# Substitutions in a minibinder against UPF0102 protein A2887_03085

The target was UPF0102 protein A2887_03085 from Pseudomonadota.

Target sequence: MHYNLRYKFGILAEKIAIIFLTIKGYKILEWRYKTHGGEVDIIAQKSHEIIFIEVKARKTKLLIEEVLRPQQIKRIKRAAEIFIAKNPRFHDCLWRFDFIEVGRFFIPKHHKNFIS

Starting binder sequence: DEELKKDKKKLKKFFKLFKELPDEATEEDEEDYADALLDILKKYRDNKEAFAEIKKLYEKFFEQ

Here is the predicted structure of the unmutated complex.
Amino acid sequence: MHYNLRYKFGILAEKIAIIFLTIKGYKILEWRYKTHGGEVDIIAQKSHEIIFIEVKARKTKLLIEEVLRPQQIKRIKRAAEIFIAKNPRFHDCLWRFDFIEVGRFFIPKHHKNFIS
Amino acid sequence: DEELKKDKKKLKKFFKLFKELPDEATEEDEEDYADALLDILKKYRDNKEAFAEIKKLYEKFFEQ
Repeated sequence: MHYNLRYKFGILAEKIAIIFLTIKGYKILEWRYKTHGGEVDIIAQKSHEIIFIEVKARKTKLLIEEVLRPQQIKRIKRAAEIFIAKNPRFHDCLWRFDFIEVGRFFIPKHHKNFIS
Repeated sequence: DEELKKDKKKLKKFFKLFKELPDEATEEDEEDYADALLDILKKYRDNKEAFAEIKKLYEKFFEQ
């Protein structure tokens, strides 16, 4: 039961993040982008920026440092490199790495530029 | 138009549930809302006026 709820809540949180981003004017390019070298939950575009976004459900009381461990950051960056390499039309775009916390369906918290 | 009115009414029903009776909202209600809103946003993505109405409705209930 608990494992199923956490899996379903993770997918739901990603859908809510996509809704939020879409309403804020982001164009969703990929959802659940996975490669051999890394993965990232959402890839979006706004203006000349390509944004790589991780999503976390707020039901866990984790600090942001505990949510995004160095190995996950490395995999997110690797996924970004692979995505841009496969999509030459974005080579002149700036990269941005964001984090979105999702709790109940009221307001996601969007943390921009959480990886420098 | 009439389809947009139906879609807005559907969303208002979910917003009312989550705002007024949050303890009665099930995980299934939340999934249905997310799927419905994603479908609605996709349906109207190229209709600036309809999209603006959906955005205004969303912001009224979730960003105040």

All structures and outcomes below reflect how a predictive model saw the interface, and none was measured in a laboratory.

## 1. Variant K19R, E20Q, L38I

In terms of predicted binding, combining K19R, E20Q and L38I was a step backward from the baseline, the starting design. In the binder's first helix, Arg19 only grazed target Phe105 and Ile107, and Gln20 stayed clear of the target. In the second helix, Ile38 kept the leucine's packing against target Lys15 and Ile19 but not Ile18. The binder shifted, gaining a salt bridge from its Glu31 to target Lys15 but losing the backbone hydrogen bond between its Pro22 and target Arg104. No single substitution could be blamed.

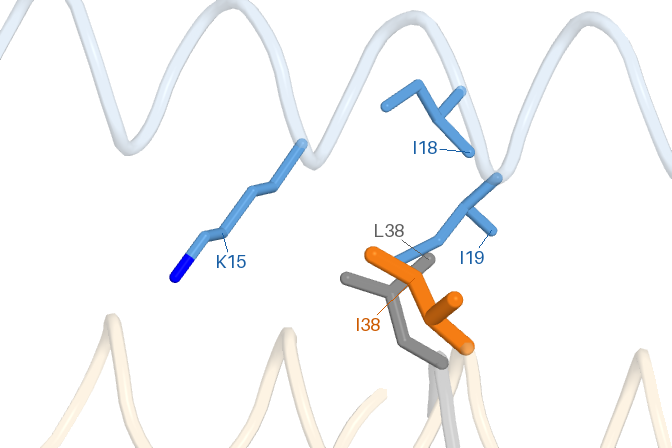
L38I beside target Lys15, Ile18 and Ile19, with the old side chain in gray, the new one in orange and target residues in blue. Dashes in these pictures mark polar contacts in a single prediction; the text counts only contacts that most of the models share.

## 2. Variant K19R, L38I

The predicted effect of K19R with L38I on affinity was detrimental. Neither new side chain touched the target steadily, and binder Tyr58 lost its packing on target Ile19. The drop therefore did not require E20Q. Reduced burial of target Ile18 and Ile19 was a plausible cause, although the two substitutions were not separated.

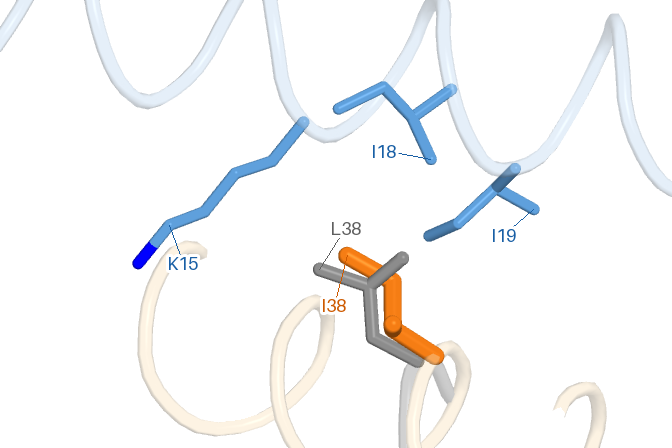
L38I with target Lys15, Ile18 and Ile19.

## 3. Variant T26A

Engineered into the baseline, T26A loosened modelled binding. Binder Thr26, in the second helix, had made no steady contact, whereas alanine packed against target Phe9. However, the binder moved, and its Pro22 and Tyr58 lost their contacts with target Arg104 and Ile19, respectively. The rearrangement may have cost more than the new contacts supplied.

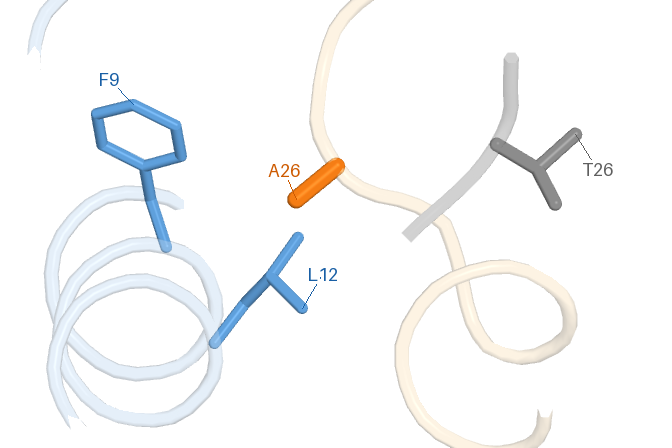
T26A near target Phe9 and Leu12, with the old binder laid onto the new pose.

## 4. Variant K19R, E63M

Once K19R and E63M were made, the predicted interaction was severely undermined. Binder Arg19 found no steady partner. Near the binder's C terminus, Met63 packed on target Phe20, but the salt bridge from the former glutamate to target Lys24 was gone. This suggested that nonpolar contact was a poor exchange for the charge pair, though E63M was not tested alone.

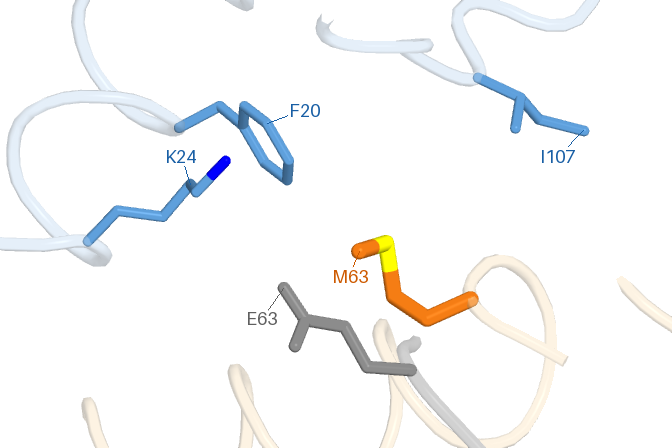
E63M with target Phe20, Lys24 and Ile107.

## 5. Variant E28G, E31L, L38I

For computed binding, E28G, E31L and L38I together were an improvement over the baseline. Binder Glu31 had only brushed target Lys8 and Leu12, whereas leucine packed against target Ile11, Leu12 and Lys15. A nonpolar side chain plausibly suited this surface, formed by two aliphatic residues and a lysine's hydrocarbon stem. Binder Gly28 lightly touched target Lys8, and binder Ile38 retained contact with target Lys15, Ile18 and Ile19 in a shifted pose. Credit could not be apportioned, and all three substitutions entered the baseline.

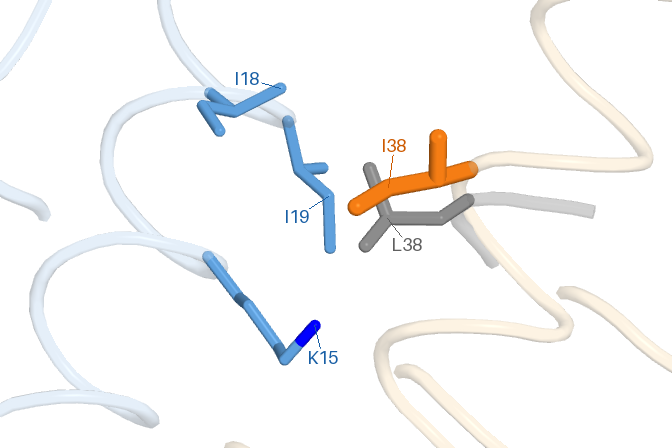
L38I alongside target Lys15, Ile18 and Ile19.

## 6. Variant E30G

The expected effect of E30G on affinity was beneficial. Binder Glu30, in the second helix, had rested on target Leu12, which glycine scarcely reached. Binder Phe18 now packed against target Leu12 and Phe106, and binder Pro22 against target Phe105, although some contacts elsewhere lapsed. Removing a charged side chain from this nonpolar patch may have let better-matched residues approach. E30G was carried forward.

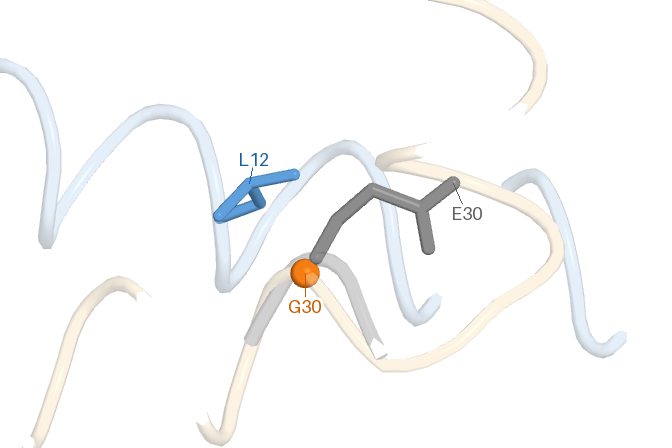
E30G next to target Leu12.

## 7. Variant L31F, L41I, F51S

Introduced into the baseline, L31F, L41I and F51S greatly loosened predicted binding. The binder could no longer be placed reliably, so its new contacts were unknown. Binder Leu31 had covered target Lys8, Ile11, Leu12 and Lys15, while binder Leu41 and Phe51 had together covered target Ile19, Thr22 and Ile23. Added bulk, altered branching or loss of an aromatic ring could each have disturbed this packing.

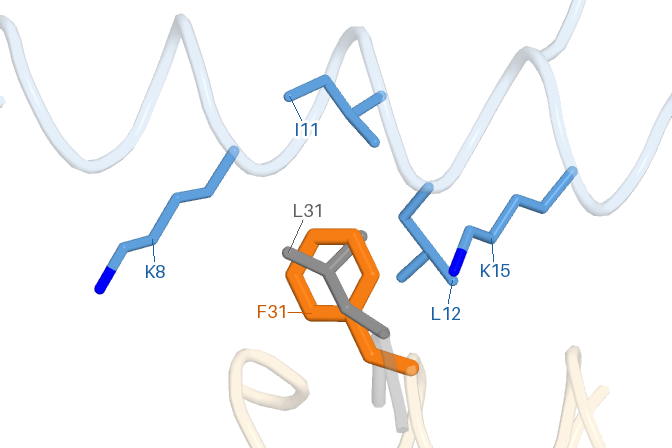
L31F with target Lys8, Ile11, Leu12 and Lys15.

## 8. Variant E27Y

With E27Y in place, the modelled interaction was badly undermined. Binder Glu27 had packed on target Leu5 and formed a backbone hydrogen bond with target Lys8. Tyrosine instead lay against target Phe9 and Phe106. Binder Thr26 lost its contacts with target Lys8 and Phe9, and binder Asp23 lost its salt bridge to target Arg104. The large ring appeared to gain aromatic partners at its neighbors' expense.

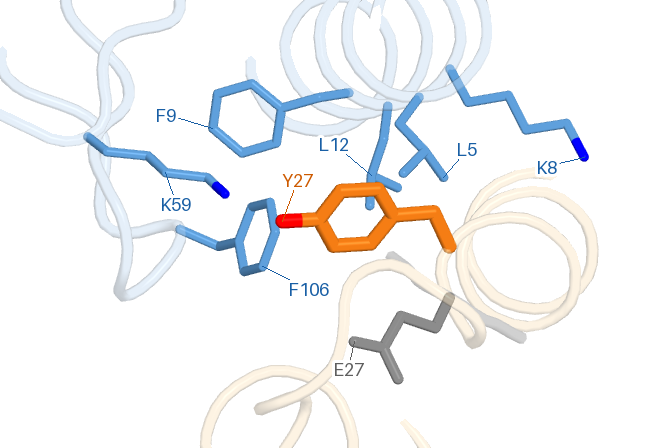
E27Y among target Leu5, Lys8, Phe9, Leu12, Lys59 and Phe106.

## 9. Variant F51K

In terms of predicted binding, F51K was a step back from the baseline. Phe51, in the binder's third helix, had packed on target Thr22 and Ile23, but lysine made no steady contact. Binder Leu41 and Lys55 picked up target Ile23, while binder Phe18 and Pro22 lost packing at the other end of the interface. A flexible, charged side chain was probably a poor cover for this largely nonpolar spot.

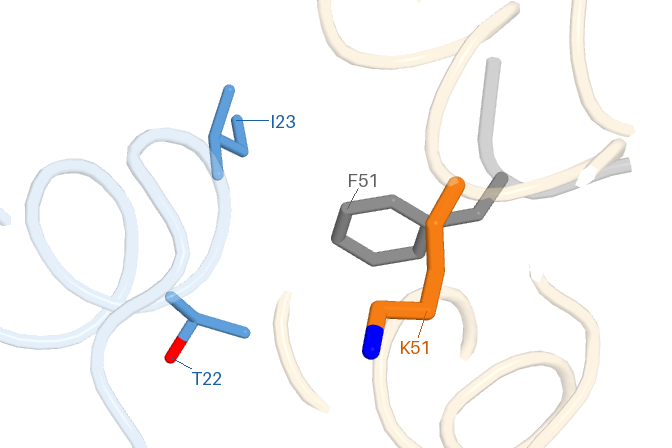
F51K with target Thr22 and Ile23.

## 10. Variant D23K, I38L, Y58F

The computed effect of D23K, I38L and Y58F on affinity was strongly detrimental. Reversing the charge at binder position 23 removed the salt bridge to target Arg104. Binder Leu38 no longer reached target Ile18, while binder Phe58 added target Ile19 to its contact with Ile23. Losing the charge pair may have contributed, but its effect was not isolated.

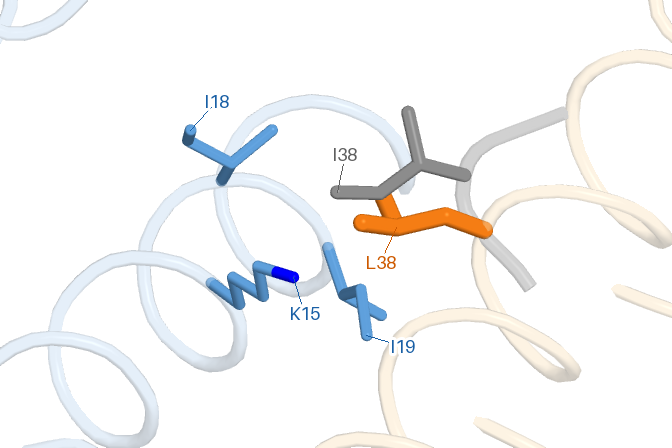
I38L with target Lys15, Ile18 and Ile19.

## 11. Variant L31V

Built into the baseline, L31V was predicted to preserve binding. Valine still packed on target Ile11, Leu12 and Lys15, though contact with target Lys8 lapsed, as did backbone hydrogen bonds to it from binder Thr26 and Glu27. A smaller aliphatic residue apparently sufficed here. The baseline kept leucine.

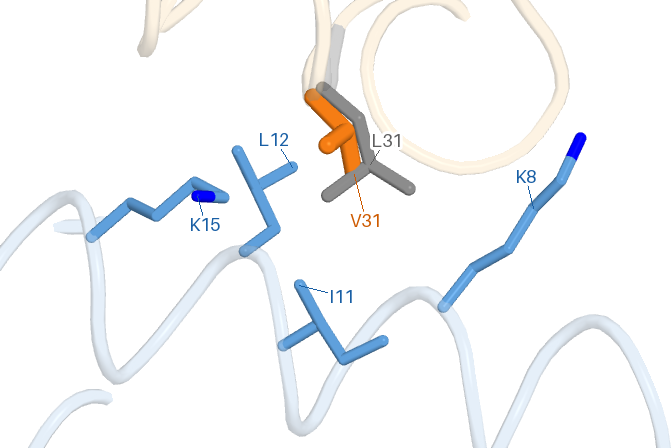
L31V with target Lys8, Ile11, Leu12 and Lys15.

## 12. Variant E27G, D35W, E63D

Once E27G, D35W and E63D were made, the predicted interaction was greatly weakened. No dependable binding mode emerged. In the baseline, binder Glu27 had contacted target Leu5 and Lys8, and binder Asp35 and Glu63 had formed salt bridges with target Lys15 and Lys24, respectively. Tryptophan could not supply the first charge pair, and the shorter aspartate might not have reached the second, but the cause remained unresolved.

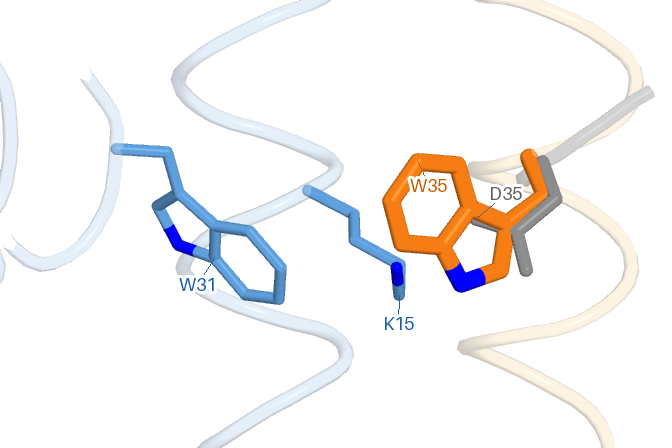
D35W near target Lys15 and Trp31, with the variant laid onto the earlier design's pose.

## 13. Variant A25S, G28Y, L41K

For modelled binding, A25S, G28Y and L41K were a large step backward. The binder's position became uncertain. Its Ala25 had grazed target Leu12 and Phe106, its Gly28 had formed a backbone hydrogen bond with target Lys8, and its Leu41 had packed on target Ile19 and Thr22. Crowding at position 28 and a charge against nonpolar surface at position 41 were both possible explanations.

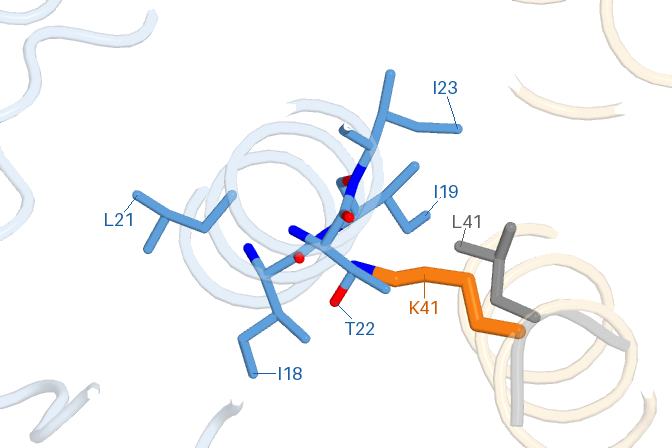
L41K near target Ile18, Ile19, Leu21, Thr22 and Ile23, with the variant laid onto the earlier design's pose.

## 14. Variant K19R, A36E

The predicted effect of K19R with A36E on affinity was beneficial. Where lysine had made no steady contact, binder Arg19 hydrogen-bonded to the backbone of target Phe105 and packed on target Ile107. Binder position 36 remained off the interface, and binder Tyr58 gained target Ile19 and Phe20. Arginine's long reach and hydrogen-bond donors suit an exposed loop backbone, but it had not engaged this way in variants 1, 2 or 4. Its contribution thus seemed to depend on context, and a role for A36E could not be excluded. Both were carried forward.

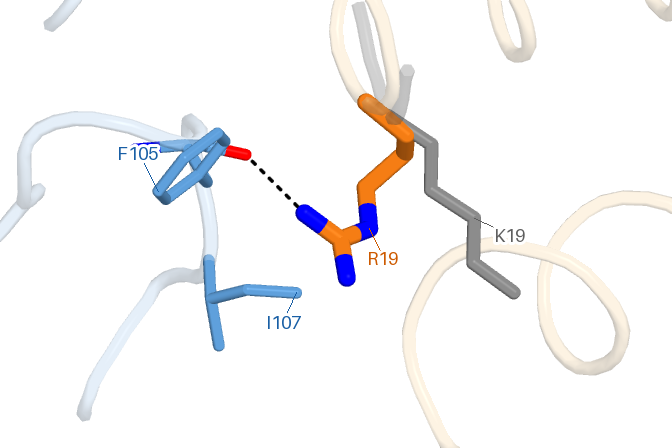
K19R with target Phe105 and Ile107.

## 15. Variant D35N, L41Y

Added to the baseline, D35N and L41Y sharply loosened computed binding. The complex could not be modelled with confidence. Asparagine lacked the charge that had paired binder Asp35 with target Lys15, and tyrosine may have been too large for the place binder Leu41 had occupied against target Ile19, Thr22 and Ile23. Either change could have been responsible.

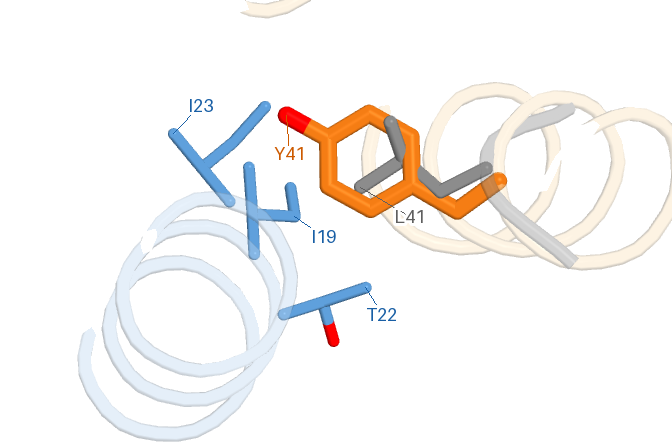
L41Y near target Ile19, Thr22 and Ile23, with the variant laid onto the earlier design's pose.

## 16. Variant A34N

Once A34N was made, the predicted interaction was severely undermined. This substitution alone left the binder without a reliable placement. Binder Ala34 had packed on target Lys15 from the middle of the second helix, and the result suggested that there was little room there for a larger, polar side chain.

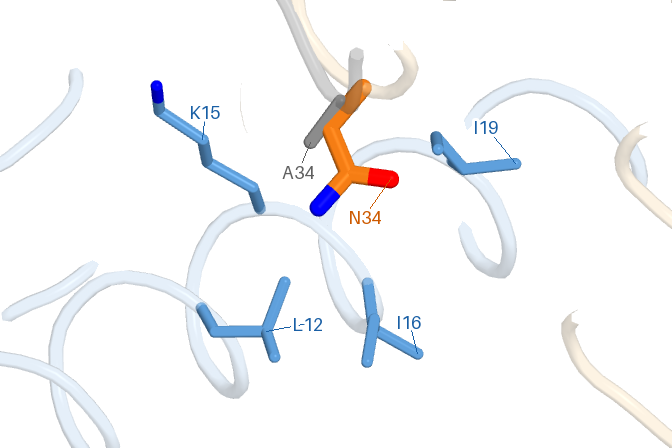
A34N with target Leu12, Lys15, Ile16 and Ile19.

## Final design and target preferences

Variant 14 was the best overall, carrying K19R, E28G, E30G, E31L, A36E and L38I. Its predicted binding was far better than that of the starting design, and its interface was modelled with confidence.

Final binder sequence: DEELKKDKKKLKKFFKLFRELPDEATEGDGLDYADELIDILKKYRDNKEAFAEIKKLYEKFFEQ

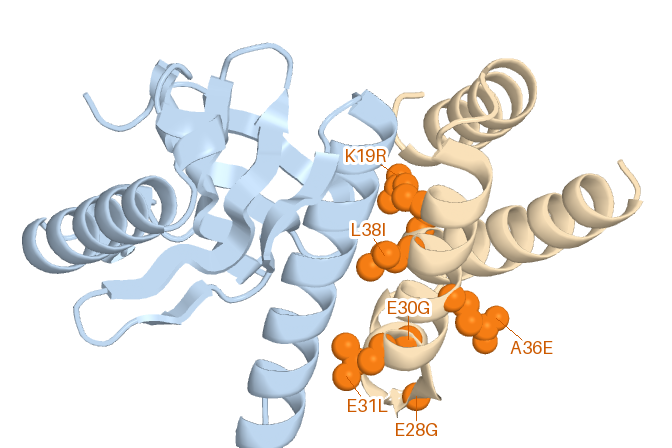
The final complex, with the target in pale blue, the binder in pale orange and side chains that differ from the start as orange spheres.

The predictions favored nonpolar coverage of the target helix from Ile11 to Ile23. On the binder, this came from leucine or valine at position 31, Leu37, Ile38 and Leu41 in the second helix, and aromatic Phe51 and Tyr58 in the third. Small residues were preferred at binder positions 30 (glycine) and 34 (alanine). Binder Phe18, Arg19 and Pro22 engaged target Phe105 to Ile107, while binder Thr26 and Glu27 met target Phe9 and Leu5. Acidic binder Asp35 and Glu63 paired with target Lys15 and Lys24.

Single substitutions argued against alanine at binder position 26, tyrosine at 27, asparagine at 34 and lysine at 51. Combined variants suggested, less directly, that replacing binder Asp23, Asp35, Leu41 or Glu63 was also best avoided.